The target is an XVIPCD domain-containing protein from Rhodanobacter.

Target sequence: MTKLKELGYHDADGNSLEADGSFGPHTRAAVEAFQRDHQLIVDGEVGPRTLHALEQAVQQKSHDETVRLDDLRHPDHALYQQALTGVQHIDATIGRRPDTRSENLAAALAVAAREQGLQRIDQVMLSENGTRAFALEYGSFARMAHVQTAEAVRTSASESSVMWAEANHRDMCHTTVAQPMPVPQPVPQAMGR

Starting nanobody, numbered sequentially along the chain: QVQLAETGGGLVQPGGARTLSCAASESISNFNAMGWYRQAPGKPRELVAEIFNSGSTNYGDSLKGRFTISRDNAANTVNLQMNNLAPEDTALYYCNAVVARDLNLSDYWGQGTQVTVSS

The two are predicted to dock like this:
């Protein structure tokens, strides 16, 4: 029921749903509205198909509302672009044409770099067997972040952008500042990353 | 050239605890990162925990809170405290160390130590 509220579905009278765990006439009406919108059997019951569609819709809404790392407005767009440049240099070295996997890897590296506090990415390198990719910030003692290459190339840039947003929210909640986090996130993903 | 030696593996009962230690042939302060990875049969190797020269740590999904990585500079070891162990934690645990110098990356692995959680 919390997922229906996050997607903006209401009871038959247009009131916001309560996430109280009770199934009643208001919850049924919201389920029926969702089922109509998603071309499901309109029976007002949360069966396996309706549950699957709810999970997909919530996940898609979260992705749609997140600023992407490849967008110039993103606070860490520069890290993404630096990672992408490094990945494309590797692509060139091994005779590979850059594609969506290159962008996926770059976005994952940007998230990892942010989590480790890197201010820039000076180089991207692969481990000897290629199973890890490293983002390096050079200095008197280099700083680094890394990802597993196979997982990173399969993680979409959209998903990485959500991971970035979750990490950012976690860091802001870690401050002792008494200001609330007012961003109305419809579905914050698990904060236990 | 760099040698890493894992200790502390073995059999443990579910809910039990165990500490793994990784000793290095040179000072652990020389590495940009050290950490622990694990591999169960038929599965890819995965991150368990790592610690960077900054003191920053990183943990595999759902392992934070049960597993804690730390440096012991006096013993020259990187240690992994594992609590509330379950059968899914059964794996070969590898120590890893990474250094980046002069635009080169060196990536070192130990031979691994087996942790087996029996029912």
């Amino acid at each position: 029921m919390t997922k229906l509220k996050e997607l903006g579905y209401h009871d038959a009278d247009g009131n916001s749903l309560e996430a109280d765990g009770s199934f009643g006439p208001h919850t049924r009406a919201a389920v029926e509205a969702f089922q109509r919108d998603h071309q499901l059997i309109v029976d007002g019951e949360v069966g396996p198909r309706t549950l699957h569609a709810l999970e997909q819709a919530v996940q898609q809404k979260s992705h749609d509302e997140t600023v992407r790392l490849d967008d110039l407005r993103h606070p860490d767009h520069a890290l993404y672009q630096q990672a992408l440049t490094g990945v494309q240099h590797i692509d060139a070295t091994i005779g590979r044409r850059p594609d969506t996997r290159s962008e996926n890897l770059a976005a994952a590296l940007a998230v990892a770099a942010r989590e480790q506090g890197l201010q820039r990415i000076d180089q991207v390198m692969l481990s000897e067997n290629g199973t890890r990719a490293f983002a390096l910030e050079y200095g008197s003692f280099a700083r680094m972040a890394h990802v597993q290459t196979a997982e990173a190339v399969r993680t979409s840039a959209s998903e990485s952008s959500v991971m970035w947003a979750e990490a950012n929210h976690r860091d802001m909640c870690h401050t002792t500042v008494a200001q609330p986090m007012p961003v109305p996130q419809p579905v914050p993903q698990a904060m236990g990353r | 050239q760099v040698q890493l030696a894992e200790t502390g593996g073995g059999l443990v009962q579910p809910g039990g605890a165990r500490t793994l230690s990784c000793a290095a042939s040179e000072s652990i302060s020389n590495f940009n990162a050290m950490g622990w990875y694990r591999q169960a049969p038929g599965k890819p190797r995965e991150l368990v925990a790592e610690i960077f020269n900054s003191g920053s740590t990183n943990y595999g999904d759902s392992l934070k809170g049960r597993f804690t990585i730390s440096r012991d500079n006096a013993a020259n070891t990187v240690n992994l405290q594992m609590n509330n162990l379950a059968p899914e934690d059964t794996a070969l645990y590898y120590c890893n160390a990474v250094v980046a110098r002069d635009l080169n990356l060196s990536d070192y692995w130990g031979q691994g130590t087996q942790v087996t959680v029996s029912s």

All structures and binding effects described here are predicted by computation rather than measured in a laboratory.

The first mutant carries Leu103Thr in the binder's CDR3, where the leucine rests against the target's Tyr138. With this substitution, the binder is predicted to bind less readily. Threonine only grazes the target's Met125 and Tyr138, probably because its short side chain cannot reach far enough to cover the ring. The starting design remains the parent.

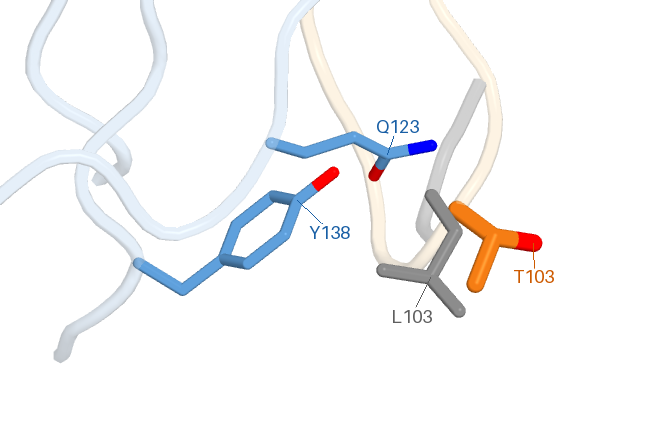
Leu103Thr beside the target's Gln123 and Tyr138, with the old side chain gray, the new one orange and target residues blue. These views use one predicted model apiece and draw its polar contacts as dashes; only those that persist from model to model count as bonds in the text.

Asp107Gly, also in CDR3, replaces an aspartate that forms a salt bridge with the target's Arg132. The substitution makes predicted binding far worse, and the mutant has no reliable placement on the target. Glycine has no side chain to pair with arginine, so the likely cause is the loss of a charged anchor. Asp107 stays.

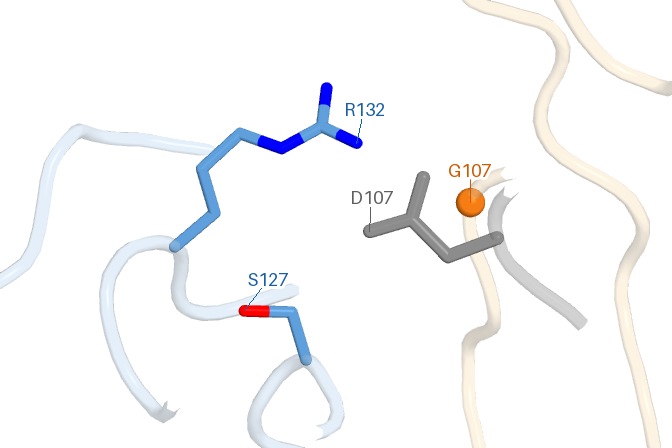
Asp107Gly laid onto the parent's pose, with the target's Ser127 and Arg132.

In CDR2, Ser56Asn changes a serine that hydrogen-bonds to the target's Gln116. Here, computed binding gets better. The asparagine bonds to the backbone of that same glutamine, and its longer reach may allow a more comfortable geometry. This mutant becomes the parent.

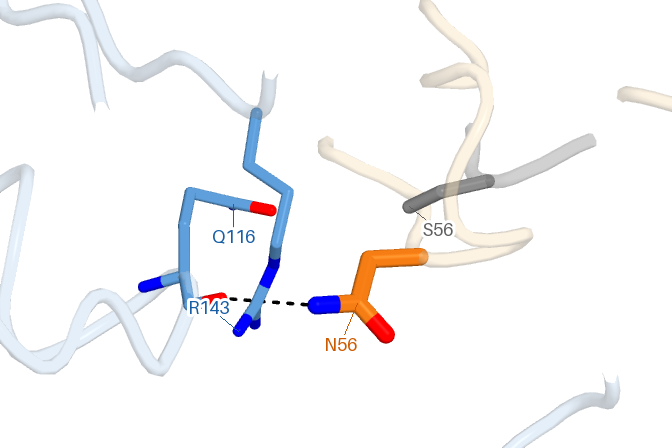
Ser56Asn with the target's Gln116 and Arg143.

Phe52Leu alters a CDR2 ring that lies against the target's Gln116, Met144 and His146. If it is introduced, the predicted verdict is severe impairment. No dependable pose emerges. Leucine is hydrophobic too, but branched rather than flat, which suggests that shape matters more here than greasiness alone. The parent keeps Phe52.

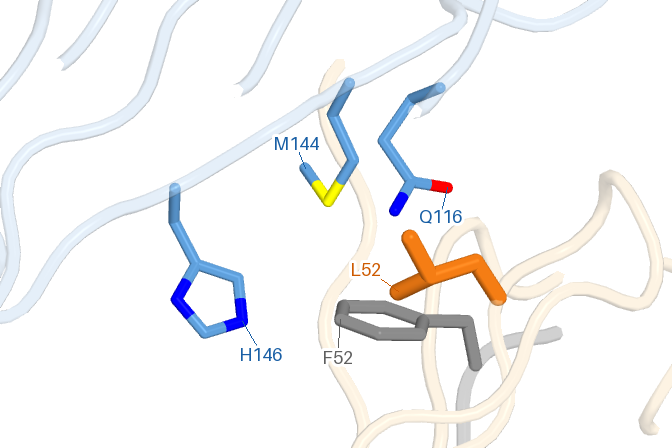
Phe52Leu with the target's Gln116, Met144 and His146.

Asn58Lys+Ala100Ile changes two loops. Asn58 in CDR2 only brushes the target's Gln116, while Ala100 in CDR3 sits against the target's Leu136. The double mutant is predicted to bind more readily. In a shifted pose, Lys58 hydrogen-bonds to the backbone of the target's His146, and Ile100 packs against the target's Ala142 and Met144. The binder's Leu105 picks up the target's Leu136, while its Asn32 loses touch with Met144. Fuller hydrophobic packing and the new bond could each help, but their contributions cannot be separated. Both substitutions pass into the new parent.

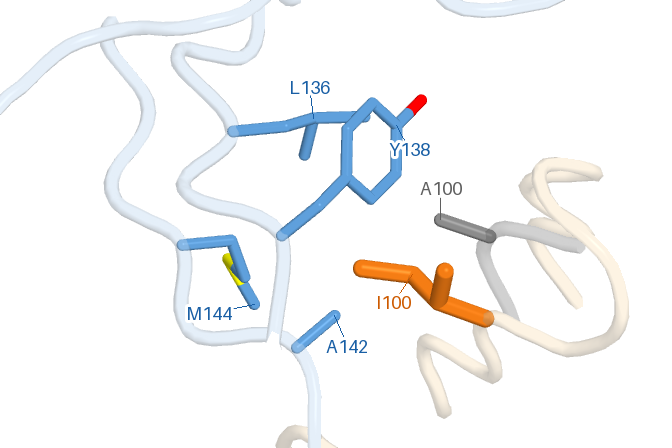
Ala100Ile with the target's Leu136, Tyr138, Ala142 and Met144.

Asn32Lys moves to CDR1, where the asparagine leans on the target's Phe141 and hydrogen-bonds to the backbone of its Ala142. The substitution makes modelled binding much worse. Lysine lies against the target's Met144 instead, and the pose slides. The binder's Asn53, Asn56 and Ile100 lose contacts with the target's Phe141, Gln116 and Ala142, respectively, although its Leu105 and Ser106 gain the target's Ser127 and Glu128. A compact amide seems to hold this loop in register, so Asn32 is retained.

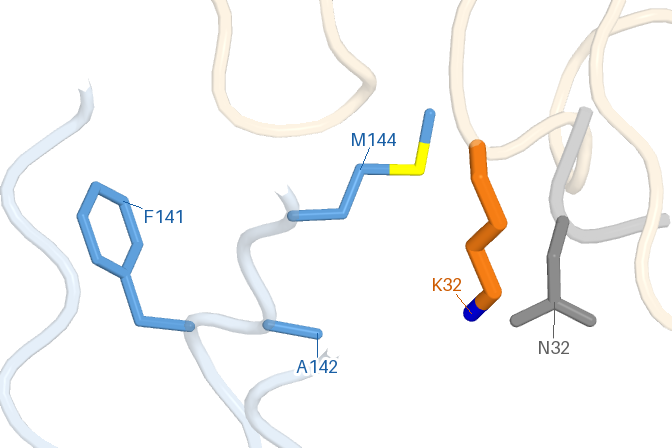
Asn32Lys with the target's Phe141, Ala142 and Met144.

Asn32Val+Asn56His replaces that same CDR1 asparagine, partner to the target's Phe141 and Ala142, along with the CDR2 asparagine bonded to the target's Gln116. For this pair, predicted binding falls sharply, and the pose becomes uncertain. Valine's side chain cannot hydrogen-bond, which fits a need for the amide at position 32, but the histidine may share the blame. Neither is kept.

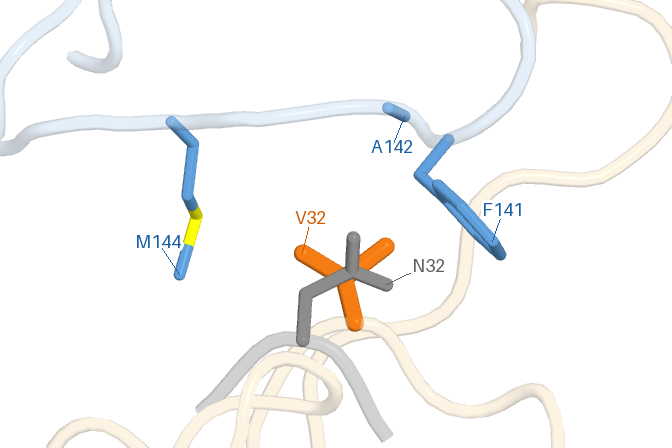
Asn32Val with the target's Phe141, Ala142 and Met144.

Asp107Val puts a hydrophobic side chain in place of the binder's salt-bridge partner for the target's Arg132. The computed verdict is a large impairment. The binder adopts a different pose, in which valine scarcely reaches the target's Ala142. Since valine fares badly just as glycine does, the missing charge is a likelier explanation than glycine's flexibility. The parent is unchanged.

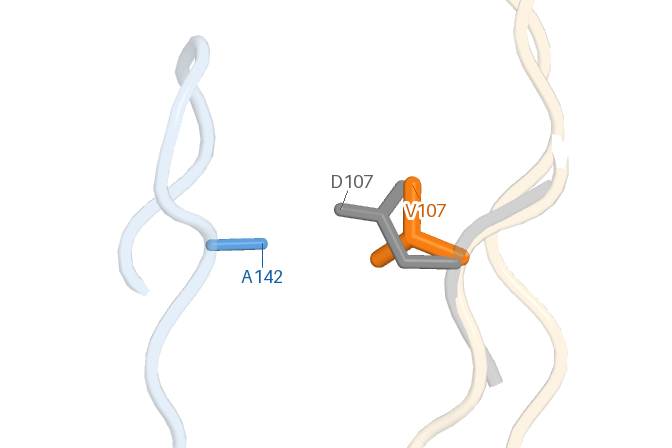
Asp107Val, with the old binder laid onto the new pose and the target's Ala142 drawn.

Glu50Tyr exchanges a CDR2 glutamate that both hydrogen-bonds to and packs against the target's His146. This mutant is expected to bind far less readily. Tyrosine still touches the histidine but bonds to the target's Arg132 instead, and the pose shifts. The binder's Asn32, Asn53 and Asn56 make new contacts, while its Leu105 loses the target's Leu136. The gains apparently cannot replace the pairing of carboxylate and histidine, and Glu50 stays.

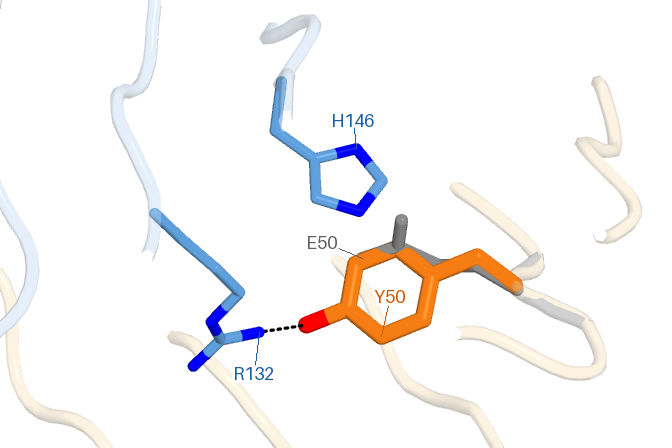
Glu50Tyr, with the old binder laid onto the new pose and the target's Arg132 and His146 drawn.

Leu103Arg returns to the CDR3 leucine resting on the target's Tyr138. The substitution makes the binder better in the prediction. Arginine preserves the packing and adds a hydrogen bond to Tyr138 through its own backbone. Its long side chain may lie along the ring and settle the loop in a way the short threonine cannot. This mutant is the new parent.

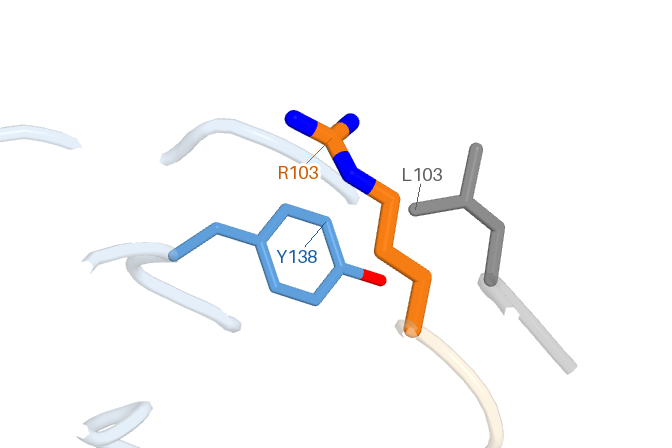
Leu103Arg with the target's Tyr138.

Ala33Gly+Phe52His combines a change in CDR1, where alanine just skims the target's Met144, with one at the CDR2 ring, now packed against the target's Gln116 and Met144. Modelled binding stays about where it was. Glycine remains marginal, histidine keeps both of the ring's contacts, and the binder's Ile100 gains the target's Leu136. A flat ring may be enough at position 52, although the two substitutions could be offsetting each other. The parent is retained.

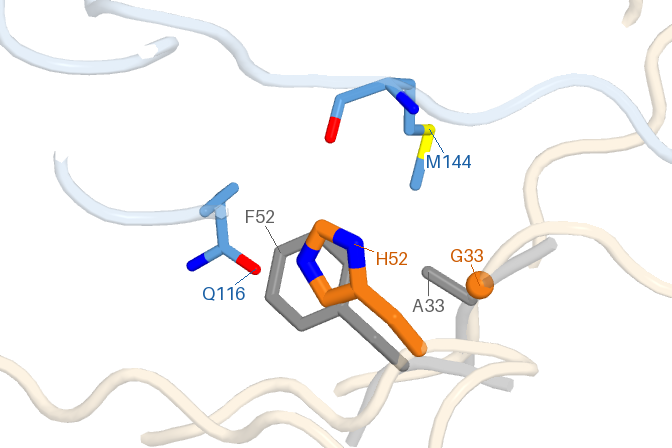
Phe52His and Ala33Gly with the target's Gln116 and Met144.

Lys58Arg+Arg103Leu changes a CDR2 lysine that in this parent hardly touches the target's His146, and the CDR3 arginine that packs against and bonds to the target's Tyr138. If both are introduced, the predicted verdict is impairment. Arg58 bonds to the backbone of His146, while Leu103 keeps the packing on Tyr138 but loses the hydrogen bond. Undoing the earlier gain at position 103 is the plausible cause, though Arg58 is not tested alone. Lys58 and Arg103 remain.

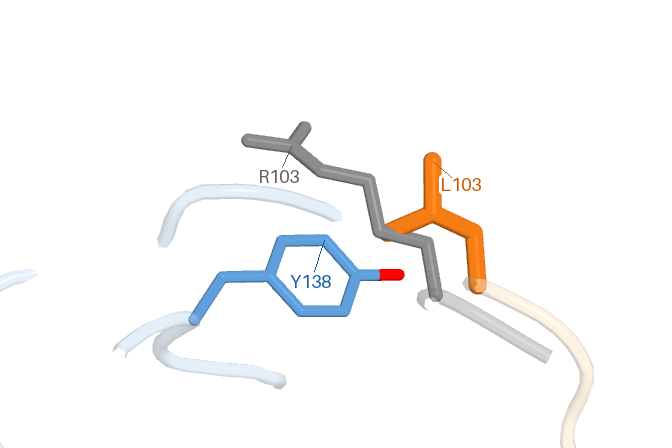
Arg103Leu with the target's Tyr138.

Glu50Trp places a large ring where the binder's glutamate bonds to and rests against the target's His146. The mutant is predicted to bind much less readily. Tryptophan packs against the target's Phe134, Met144 and His146, and the binder's Lys58 and Ile100 gain packing too, but the hydrogen bond is gone. As with tyrosine, extra contact seems a poor trade for a well-matched polar partner. The substitution is dropped.

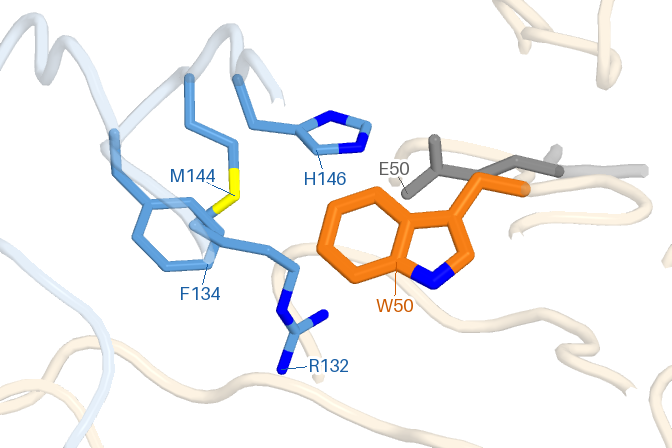
Glu50Trp with the target's Arg132, Phe134, Met144 and His146.

Asn104Ser affects a CDR3 residue that makes no lasting contact with the target. It leaves computed binding essentially the same. Serine makes no steady contact either, so exchanging one small polar residue for another probably has little to disturb. The parent keeps Asn104.

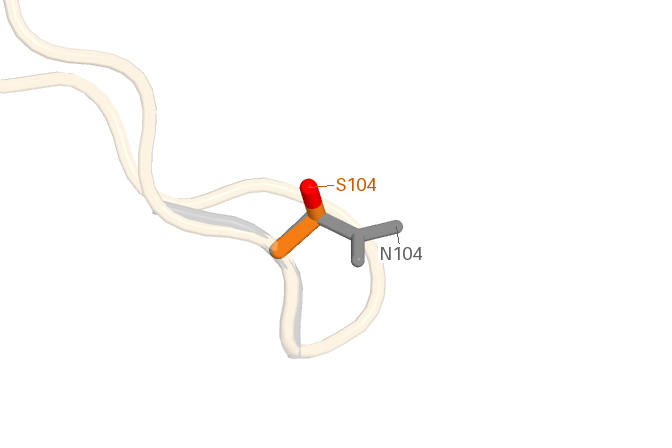
Asn104Ser, with no target residue close enough to be drawn.

Phe52His now appears alone, replacing the binder's ring against the target's Gln116 and Met144. Predicted binding again stays roughly level. The pose shifts, and histidine keeps both contacts while adding a hydrogen bond to Gln116. Set beside leucine, this supports a preference for a flat ring, with the added bond bringing no evident net gain. Phe52 stays.

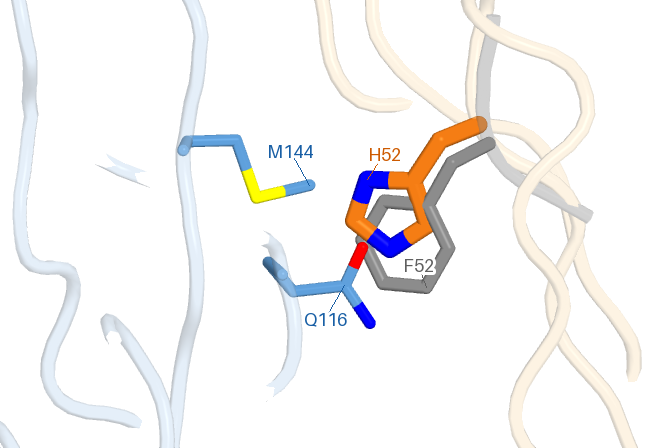
Phe52His with the target's Gln116 and Met144.

Asn53Ser shortens a CDR2 side chain that rests on the target's Phe141. The predicted verdict is no appreciable change. Serine touches the same ring, suggesting that this contact does not depend on the amide. The parent is left as it is.

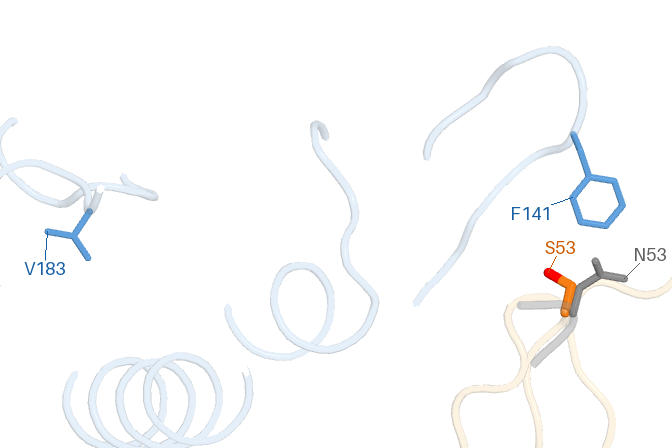
Asn53Ser with the target's Phe141 and Val183.

The best design overall carries Ser56Asn+Asn58Lys+Ala100Ile+Leu103Arg. It is predicted to bind far better than the starting nanobody, and its interface is modelled with confidence.

Final sequence: QVQLAETGGGLVQPGGARTLSCAASESISNFNAMGWYRQAPGKPRELVAEIFNSGNTKYGDSLKGRFTISRDNAANTVNLQMNNLAPEDTALYYCNAVVIRDRNLSDYWGQGTQVTVSS

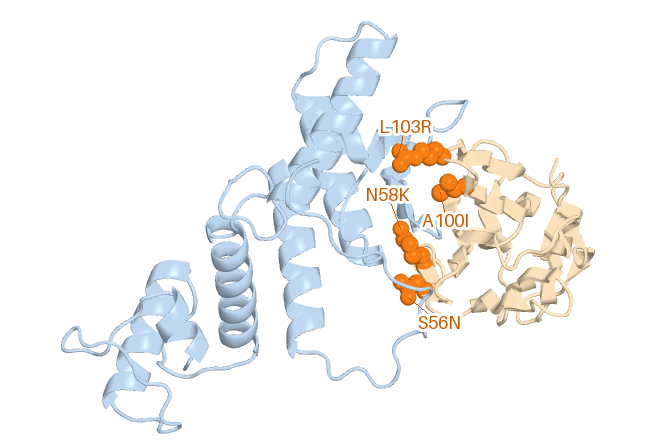
The final complex, with the target pale blue, the binder pale orange and the side chains that differ from the start as orange spheres.

Against this target, the predictions favor precise polar anchors around a hydrophobic patch. The target's Arg132 wants an acidic partner at binder position 107, accompanied by hydrogen bonds from the binder's Tyr37 and Asn96. The target's His146 is best served by the binder's Glu50, and the backbone of its Ala142 by the binder's Asn32. The target's Gln116 prefers asparagine to serine at binder position 56.

The patch formed by the target's Met125, Phe134, Leu136, Ala142 and Met144 is covered by the binder's Val98, Ile100 and Leu105. Of these, Val98 and Leu105 are never varied, and Ile100 is favored only in company with Lys58. Binder position 52 needs a flat ring, either phenylalanine or histidine, while position 103 does best with a long arginine against the target's Tyr138. Positions 53 and 104 tolerate serine.

The predictions argue against removing the charge at binder position 107, putting bulky aromatics at 50, replacing the amide at 32, using leucine at 52 or shortening 103. Added contacts are not expected to help when they cost one of the anchors.